# Designing a minibinder against a dienelactone hydrolase family protein

The target was a dienelactone hydrolase family protein, or possibly one domain of it. The site comprised a β-strand near its N-terminus and the surrounding helices and loops.

Target sequence: MAADLPERLVYAGFSLGAVPAQKLAQTRPGAAGARRYYSCVPLEAFGGVWPEGVPVQIHAMDTDPCFVGEGDVDAAREVAAHAEDAELFLYPGDQHYFADSTLPSYRPEAAALLRARTLEFLATV

Starting 86-residue minibinder: MNKLNFKLDPEGKVLEAYDYNGKLIKKYEGKASVKDIINFFSSVYKKQKNELNKEVSVLVISFPPFSKKDPKYKEILKELLKFVDQ

This is the structural model for those sequences.
């Protein structure tokens, strides 16, 4: 399945999905970029190195208990410090899935900013 | 920019795939095993492969909220990591 994917991809993951997306971005050649929403795992999970030339953004709320209380924020800071072109965006609030308008966790102002940053990132990669 | 967006509902009973404009491409209803999920992703990707080009495309992996303490979290994660290794 993954071997059939084109090489020049942006790998984006939401929550649990961020883990396999991170694996793809760290281990497949030629990744165009990476996006992490609400979750991040340590670099050591997939070889300890962020690939050269692969931009990455990580987005989460600054008091989201799933992100802050379970170690994801520490992993996100590690990725941001290691990767050449990395941004960690922490939004005020405590919601997991704050950008999903179908859920009660939806926070429109933060979601709009996340969406704008996503579109800008995709336009530049 | 071509985009495939995959969504699984919290109960694992609905899989949906959307194109860049948010239009529904394919839907699966019914309890899905990990194999069913992998087959669904593969079939949607194959259907859209001719619309993906050499320019950048986005692969989105989105899952409902699961507690990391939930045994389903670890089981699903393990199978997804096997899937991406193939």
């Amino acid at each position: 399945m993954a071997a059939d994917l084109p090489e020049r991809l942006v790998y984006a993951g939401f929550s649990l999905g961020a883990v396999p997306a991170q694996k793809l971005a760290q281990t497949r050649p030629g990744a165009a970029g990476a996006r992490r929403y609400y979750s991040c795992v340590p670099l050591e999970a997939f070889g300890g190195v962020w690939p050269e030339g692969v931009p990455v953004q990580i987005h989460a709320m600054d008091t989201d208990p799933c992100f802050v209380g379970e170690g994801d924020v520490d992993a996100a800071r590690e990725v941001a410090a290691h990767a050449e072109d990395a941004e960690l965006f922490l939004y005020p609030g405590d919601q997991h899935y704050f950008a999903d308008s179908t859920l009660p966790s939806y926070r429109p102002e933060a979601a709009a900013l996340l969406r704008a940053r996503t579109l800008e990132f995709l336009a530049t990669v | 920019m071509n985009k495939l967006n995959f969504k699984l509902d919290p109960e694992g009973k609905v899989l949906e795939a959307y194109d860049y404009n948010g239009k529904l491409i394919k839907k699966y209803e019914g309890k899905a095993s990990v194999k069913d999920i992998i087959n669904f992703f593969s079939s949607v990707y194959k259907k859209q492969k001719n619309e993906l080009n050499k320019e950048v495309s986005v692969l989105v992996i989105s899952f409902p909220p699961f507690s990391k303490k939930d045994p389903k979290y670890k089981e699903i994660l393990k199978e997804l990591l096997k899937f991406v290794d193939q």

All structures here were computed rather than measured, and every verdict on binding is a prediction drawn from a modeled interface. The starting design, which could not be placed reliably on the target, served as the first lead.

## Round 1: L81E

L81E, in the binder's second helix, was disfavored by the calculation. Neither version had a dependable binding mode, so contacts could not explain the cost of replacing leucine with a charged residue.

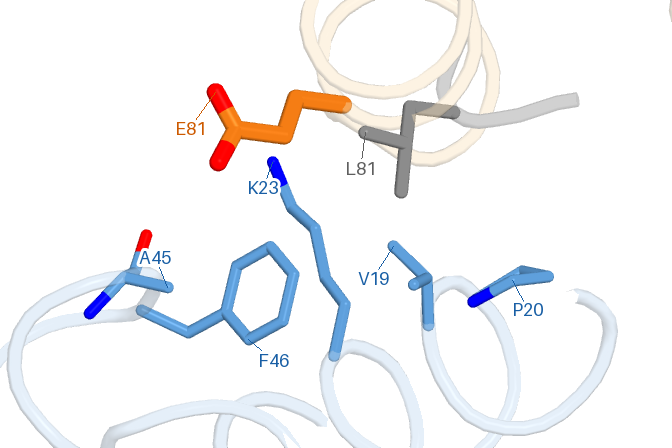
L81E near target V19, P20, K23 and F46, with the old side chain gray, the new one orange and target residues blue. Each close-up shows one of several predicted models, with close polar atoms joined by dashes; only those that persist from model to model count as bonds in the text.

## Round 2: D85E

D85E, further along that helix, left predicted binding about the same. The mutant did settle into a defined position, with its glutamate forming a salt bridge to target K23, but it did not replace the current lead.

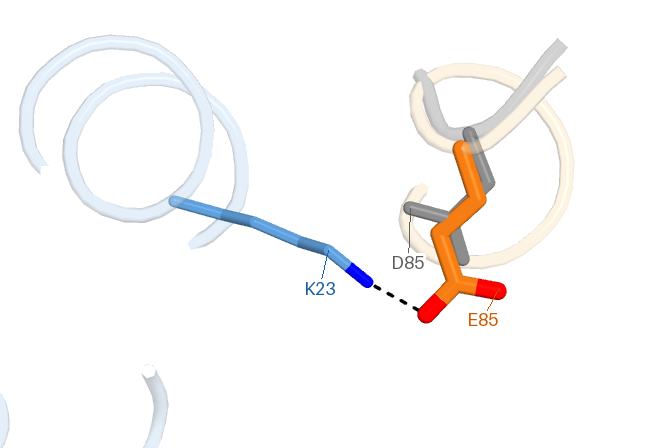
D85E beside target K23.

## Round 3: I61W, P65I, L80M, L81H

Combining I61W in strand 4, P65I in the following loop, and L80M and L81H in helix 2 was expected to give a weaker binder. With no trustworthy complex before or after, the loss could not be traced to any one mutation.

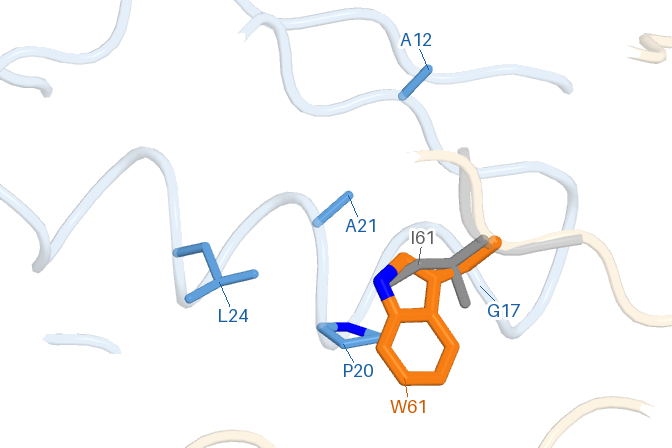
I61W among target A12, G17, P20, A21 and L24.

## Round 4: I61L

The calculation had no real preference about I61L. The leucine made backbone hydrogen bonds with target A12 and F14 and rested against G17, P20 and A21. Such backbone pairing does not require a particular side chain, which may be why the isomers fared alike. Isoleucine stayed.

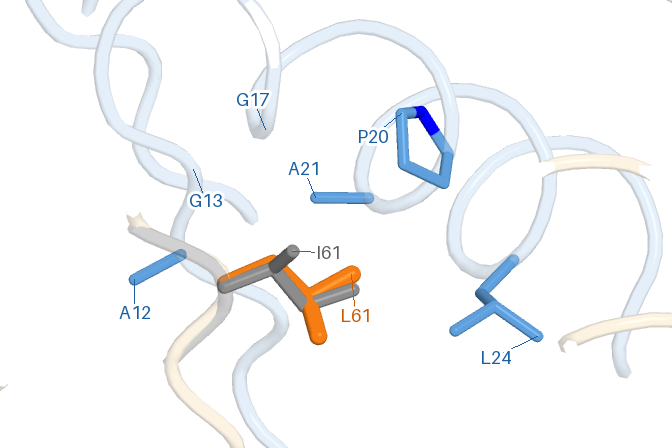
I61L with target A12, G17, P20 and A21.

## Round 5: L77I

L77I in helix 2 was neither favored nor disfavored. The binder's placement remained uncertain after this conservative swap, and leucine was retained.

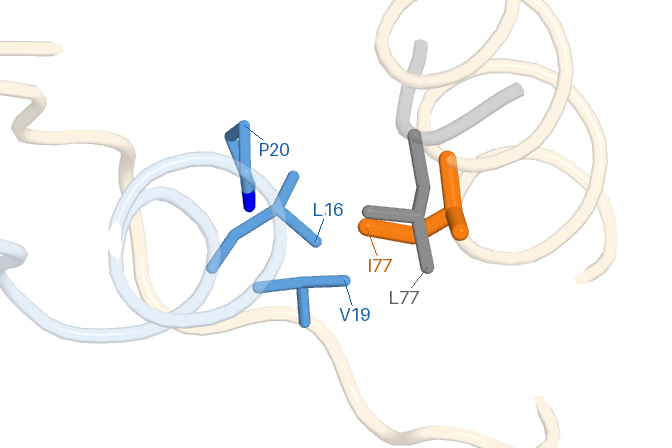
L77I near target L16, V19 and P20.

## Round 6: V56I, S57M, K68R

The loop mutations V56I and K68R, together with S57M in strand 4, made little difference to predicted binding. There was no reliable interface to interpret, and none was kept.

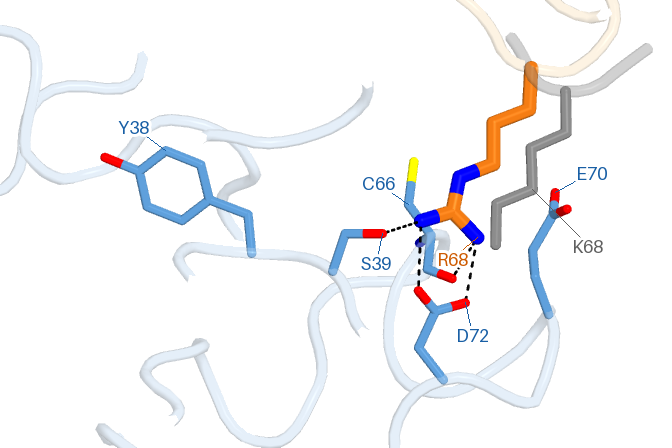
K68R with target Y38, S39, C66, E70 and D72.

## Round 7: P64N

With P64N, in the loop after strand 4, the design was expected to be a stronger binder, and it became the current lead. It now docked in a defined way, with the backbone of N64 hydrogen-bonded to target Y97. Proline restricts the backbone and lacks an amide hydrogen, so removing it may have let the loop adapt to the target.

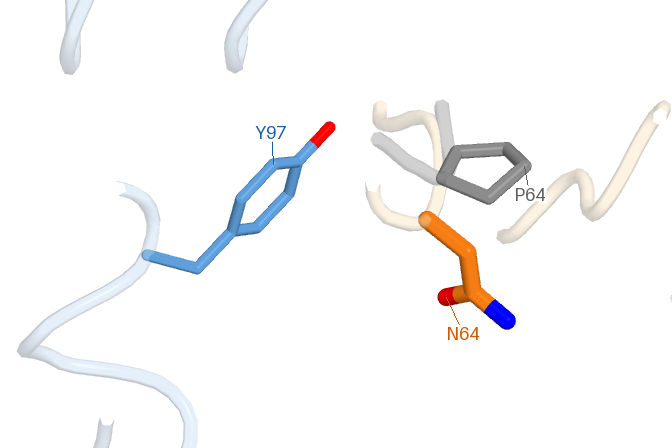
P64N beside target Y97.

## Round 8: F63P

The calculation strongly disfavored F63P, at the end of strand 4. The phenylalanine had lain against target L16 and G17 while its backbone bonded to Y97. With proline, the complex could no longer be modeled convincingly, plausibly because the ring was gone and the strand was distorted.

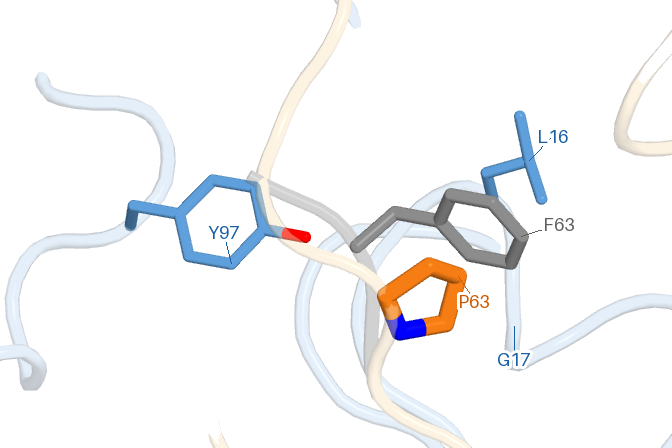
F63P with target L16, G17 and Y97.

## Round 9: L81I

A weaker binder was expected from L81I. Leucine had nestled among target V19, P20, K23 and F46, whereas isoleucine only grazed F46. Binder V56 gained a contact with target L9, but binder F41 and Y45 lost interactions with target M1. Branching closer to the backbone probably fitted this largely nonpolar patch less well, and the mutation was dropped.

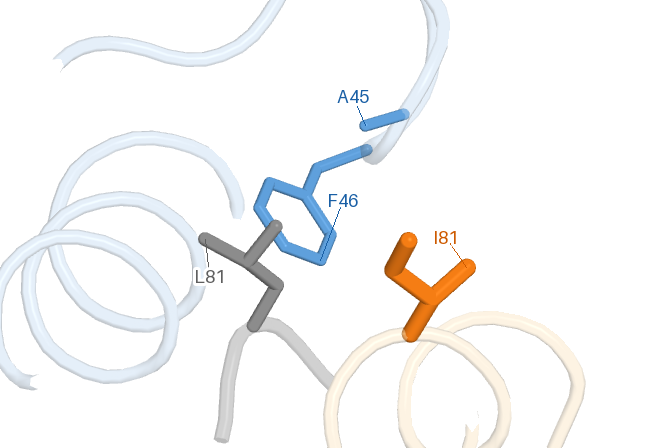
L81I near target A45 and F46, with the old binder laid onto the new pose.

## Round 10: K7H, L59V, N64A

K7H in strand 1, L59V in strand 4 and the loop mutation N64A were heavily disfavored as a set. In the current lead, K7 formed a salt bridge with target D100, L59 paired with the backbone of V10 and A12 and leaned on Y11, and N64 bonded to Y97. The mutant had no credible docking, and the individual effects could not be separated.

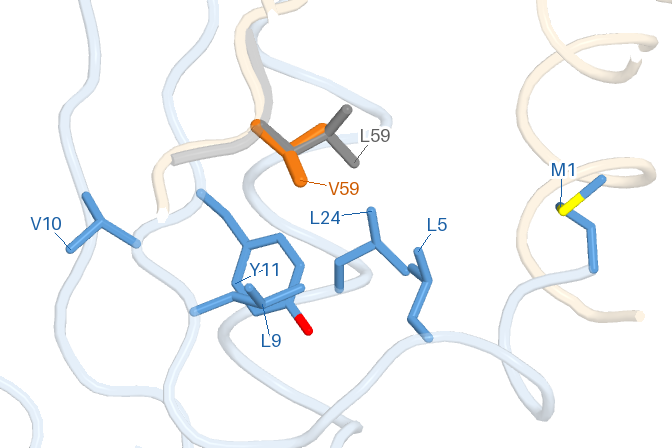
L59V with target L5, L9, V10, Y11 and L24.

## Round 11: Y45L

Y45L in helix 1 was expected to make a much stronger binder and was carried forward. Tyrosine had touched target M1, D4 and L5 and hydrogen-bonded to the M1 backbone, while leucine merely brushed L5. Binder F41 and Q86 also let go of target M1, but V60 gained contact with target A12, and V84 with target K23.

The smaller side chain may have allowed better seating elsewhere, though the contacts alone did not explain so large a gain.

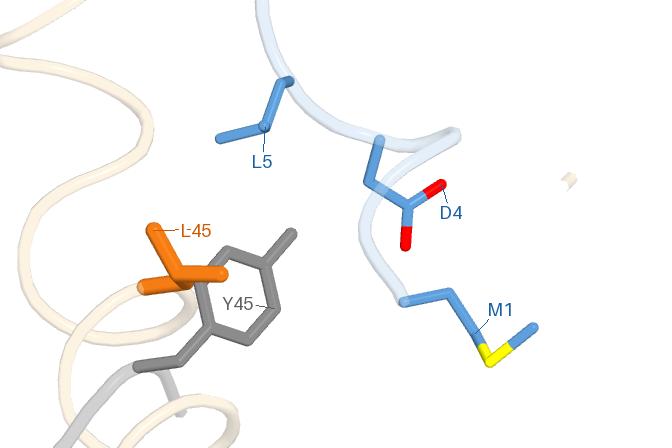
Y45L beside target M1, D4 and L5.

## Round 12: V84I

Predicted binding was essentially unchanged by V84I in helix 2. Valine had met target K23 and L24, whereas isoleucine met M1, P20 and L24. Binder L45 and Q86 also picked up target M1. The rearrangement brought no clear benefit, so the current lead stood.

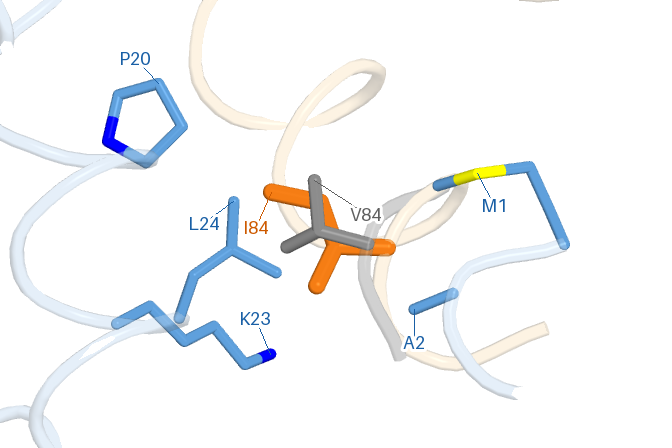
V84I among target M1, P20, K23 and L24.

## Round 13: V56P, S62D, P65A, F66Y

The calculation favored V56P, S62D, P65A and F66Y, in and around strand 4, and all four entered the current lead. Position 56 gave up its contact with target R8. D62 stayed against target F14 and added a hydrogen bond to Y97. Where P65 had rested on target Y97 and L103, A65 touched L16 and bonded through its backbone to S15 and H96. Y66 lay against target H96 and Y97, where phenylalanine had only skimmed Y97.

Nearby, binder F63 traded its G17 and Y97 interactions for backbone pairing with target F14 and L16. Binder N64 gained packing against Y97, and V60 lost A12. Extended strand pairing was a plausible source of the gain, but no mutation was tested alone.

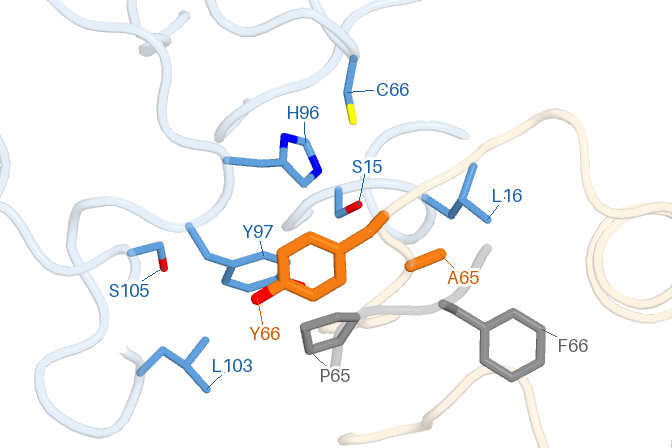
P65A and F66Y with target S15, L16, H96, Y97 and L103.

## Round 14: K46E, F83Y, V84I

Together, K46E in helix 1 and F83Y and V84I in helix 2 gave a design expected to be a stronger binder, which became the current lead. Position 46 had no lasting target contact in either form. Y83 kept target M1 and added A2, while I84 added P20 to K23 and L24. Broader helix packing may have helped, although V84I alone had been neutral in an earlier lead and an effect of the charge reversal could not be excluded.

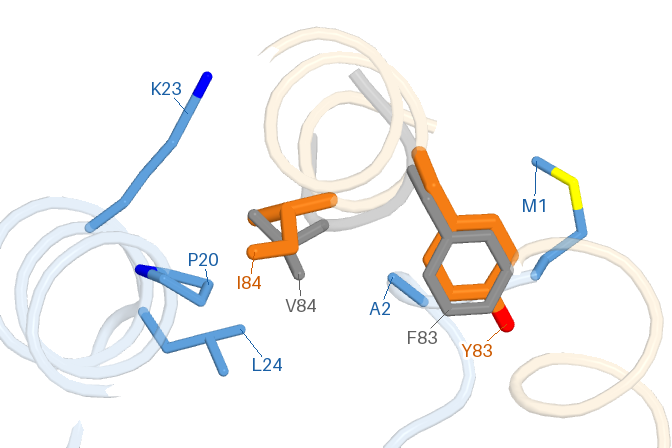
V84I and F83Y with target M1, A2, P20, K23 and L24.

## Round 15: K68Y

The loop mutation K68Y was disfavored and set aside. Lysine's salt bridge with target E70 gave way to tyrosine packing against L16, C66 and E70, suggesting that the charge pair was worth more than the added surface. The charge-preserving K68R had been part of a neutral set in round 6.

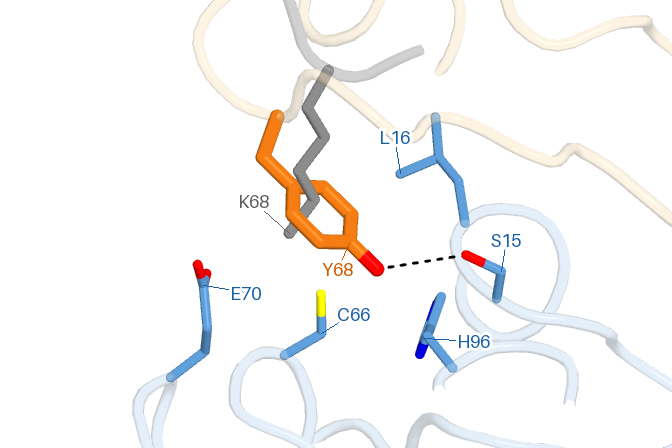
K68Y near target L16, C66 and E70.

## Round 16: M1L

M1L, at the binder's own N-terminus, was expected to yield a much weaker binder and was not kept. Both side chains touched target L122, and binder F63 and L80 even gained contacts with target G17 and P20, respectively. These contacts did not account for the drop.

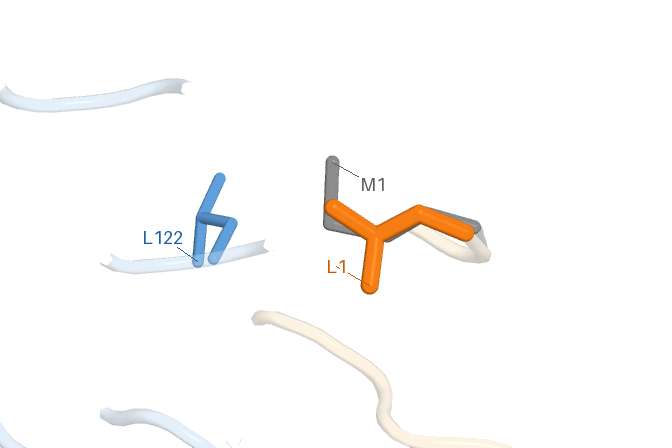
Binder mutation M1L beside target L122.

## Round 17: L52R, F63M, L81M

The combination of L52R, F63M and L81M was strongly disfavored by the calculation. In helix 1, L52 had covered target P6 and L9, whereas arginine found no stable partner. Binder N53 also lost P6, although K49 gained a salt bridge with target D4. Both methionines preserved their predecessors' contacts, apart from a backbone hydrogen bond from position 81 to target K23. Lost nonpolar packing at 52 was a reasonable suspect, but it was never isolated.

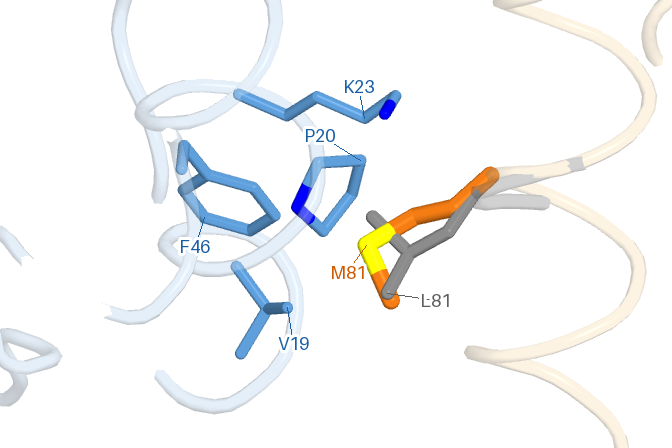
L81M among target V19, P20, K23 and F46.

## The best design

The round 14 design finished on top, carrying Y45L, K46E, V56P, S62D, P64N, P65A, F66Y, F83Y and V84I. Its interface was modeled with confidence, and it was expected to be a much stronger binder than the start.

Final sequence: MNKLNFKLDPEGKVLEAYDYNGKLIKKYEGKASVKDIINFFSSVLEKQKNELNKEPSVLVIDFNAYSKKDPKYKEILKELLKYIDQ

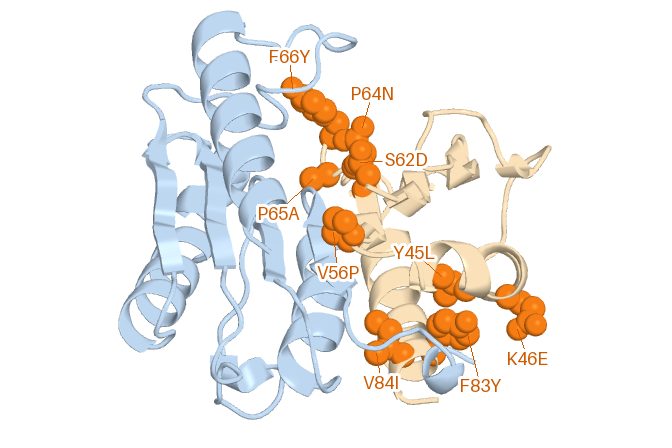
The final complex, with the target pale blue, the binder pale orange and side chains that differ from the start as orange spheres.

## What this target wants

The predictions favored a binder strand, residues 57–63, paired backbone to backbone with target V10 through L16 and presenting hydrophobic side chains at 58–61 and 63. Beside it, binder L77, L81 and I84 covered the patch around target V19 and P20, with leucine the preferred residue tried at 81. Binder L52 covered target P6 and L9, and leucine was much preferred to tyrosine at 45.

Around that core, the favored design had polar partners: D62 for target Y97, Y66 for H96 and S105, and complementary charges at E55, K68 and D85 for target R8, E70 and K23. Its loop had no proline at 64 or 65.

The calculations argued against proline at binder position 63, glutamate or isoleucine at 81, tyrosine at 68 and, for unexplained reasons, leucine at 1. Tryptophan at 61, valine at 59 and arginine at 52 were less certain liabilities, since each appeared only within a disfavored combination.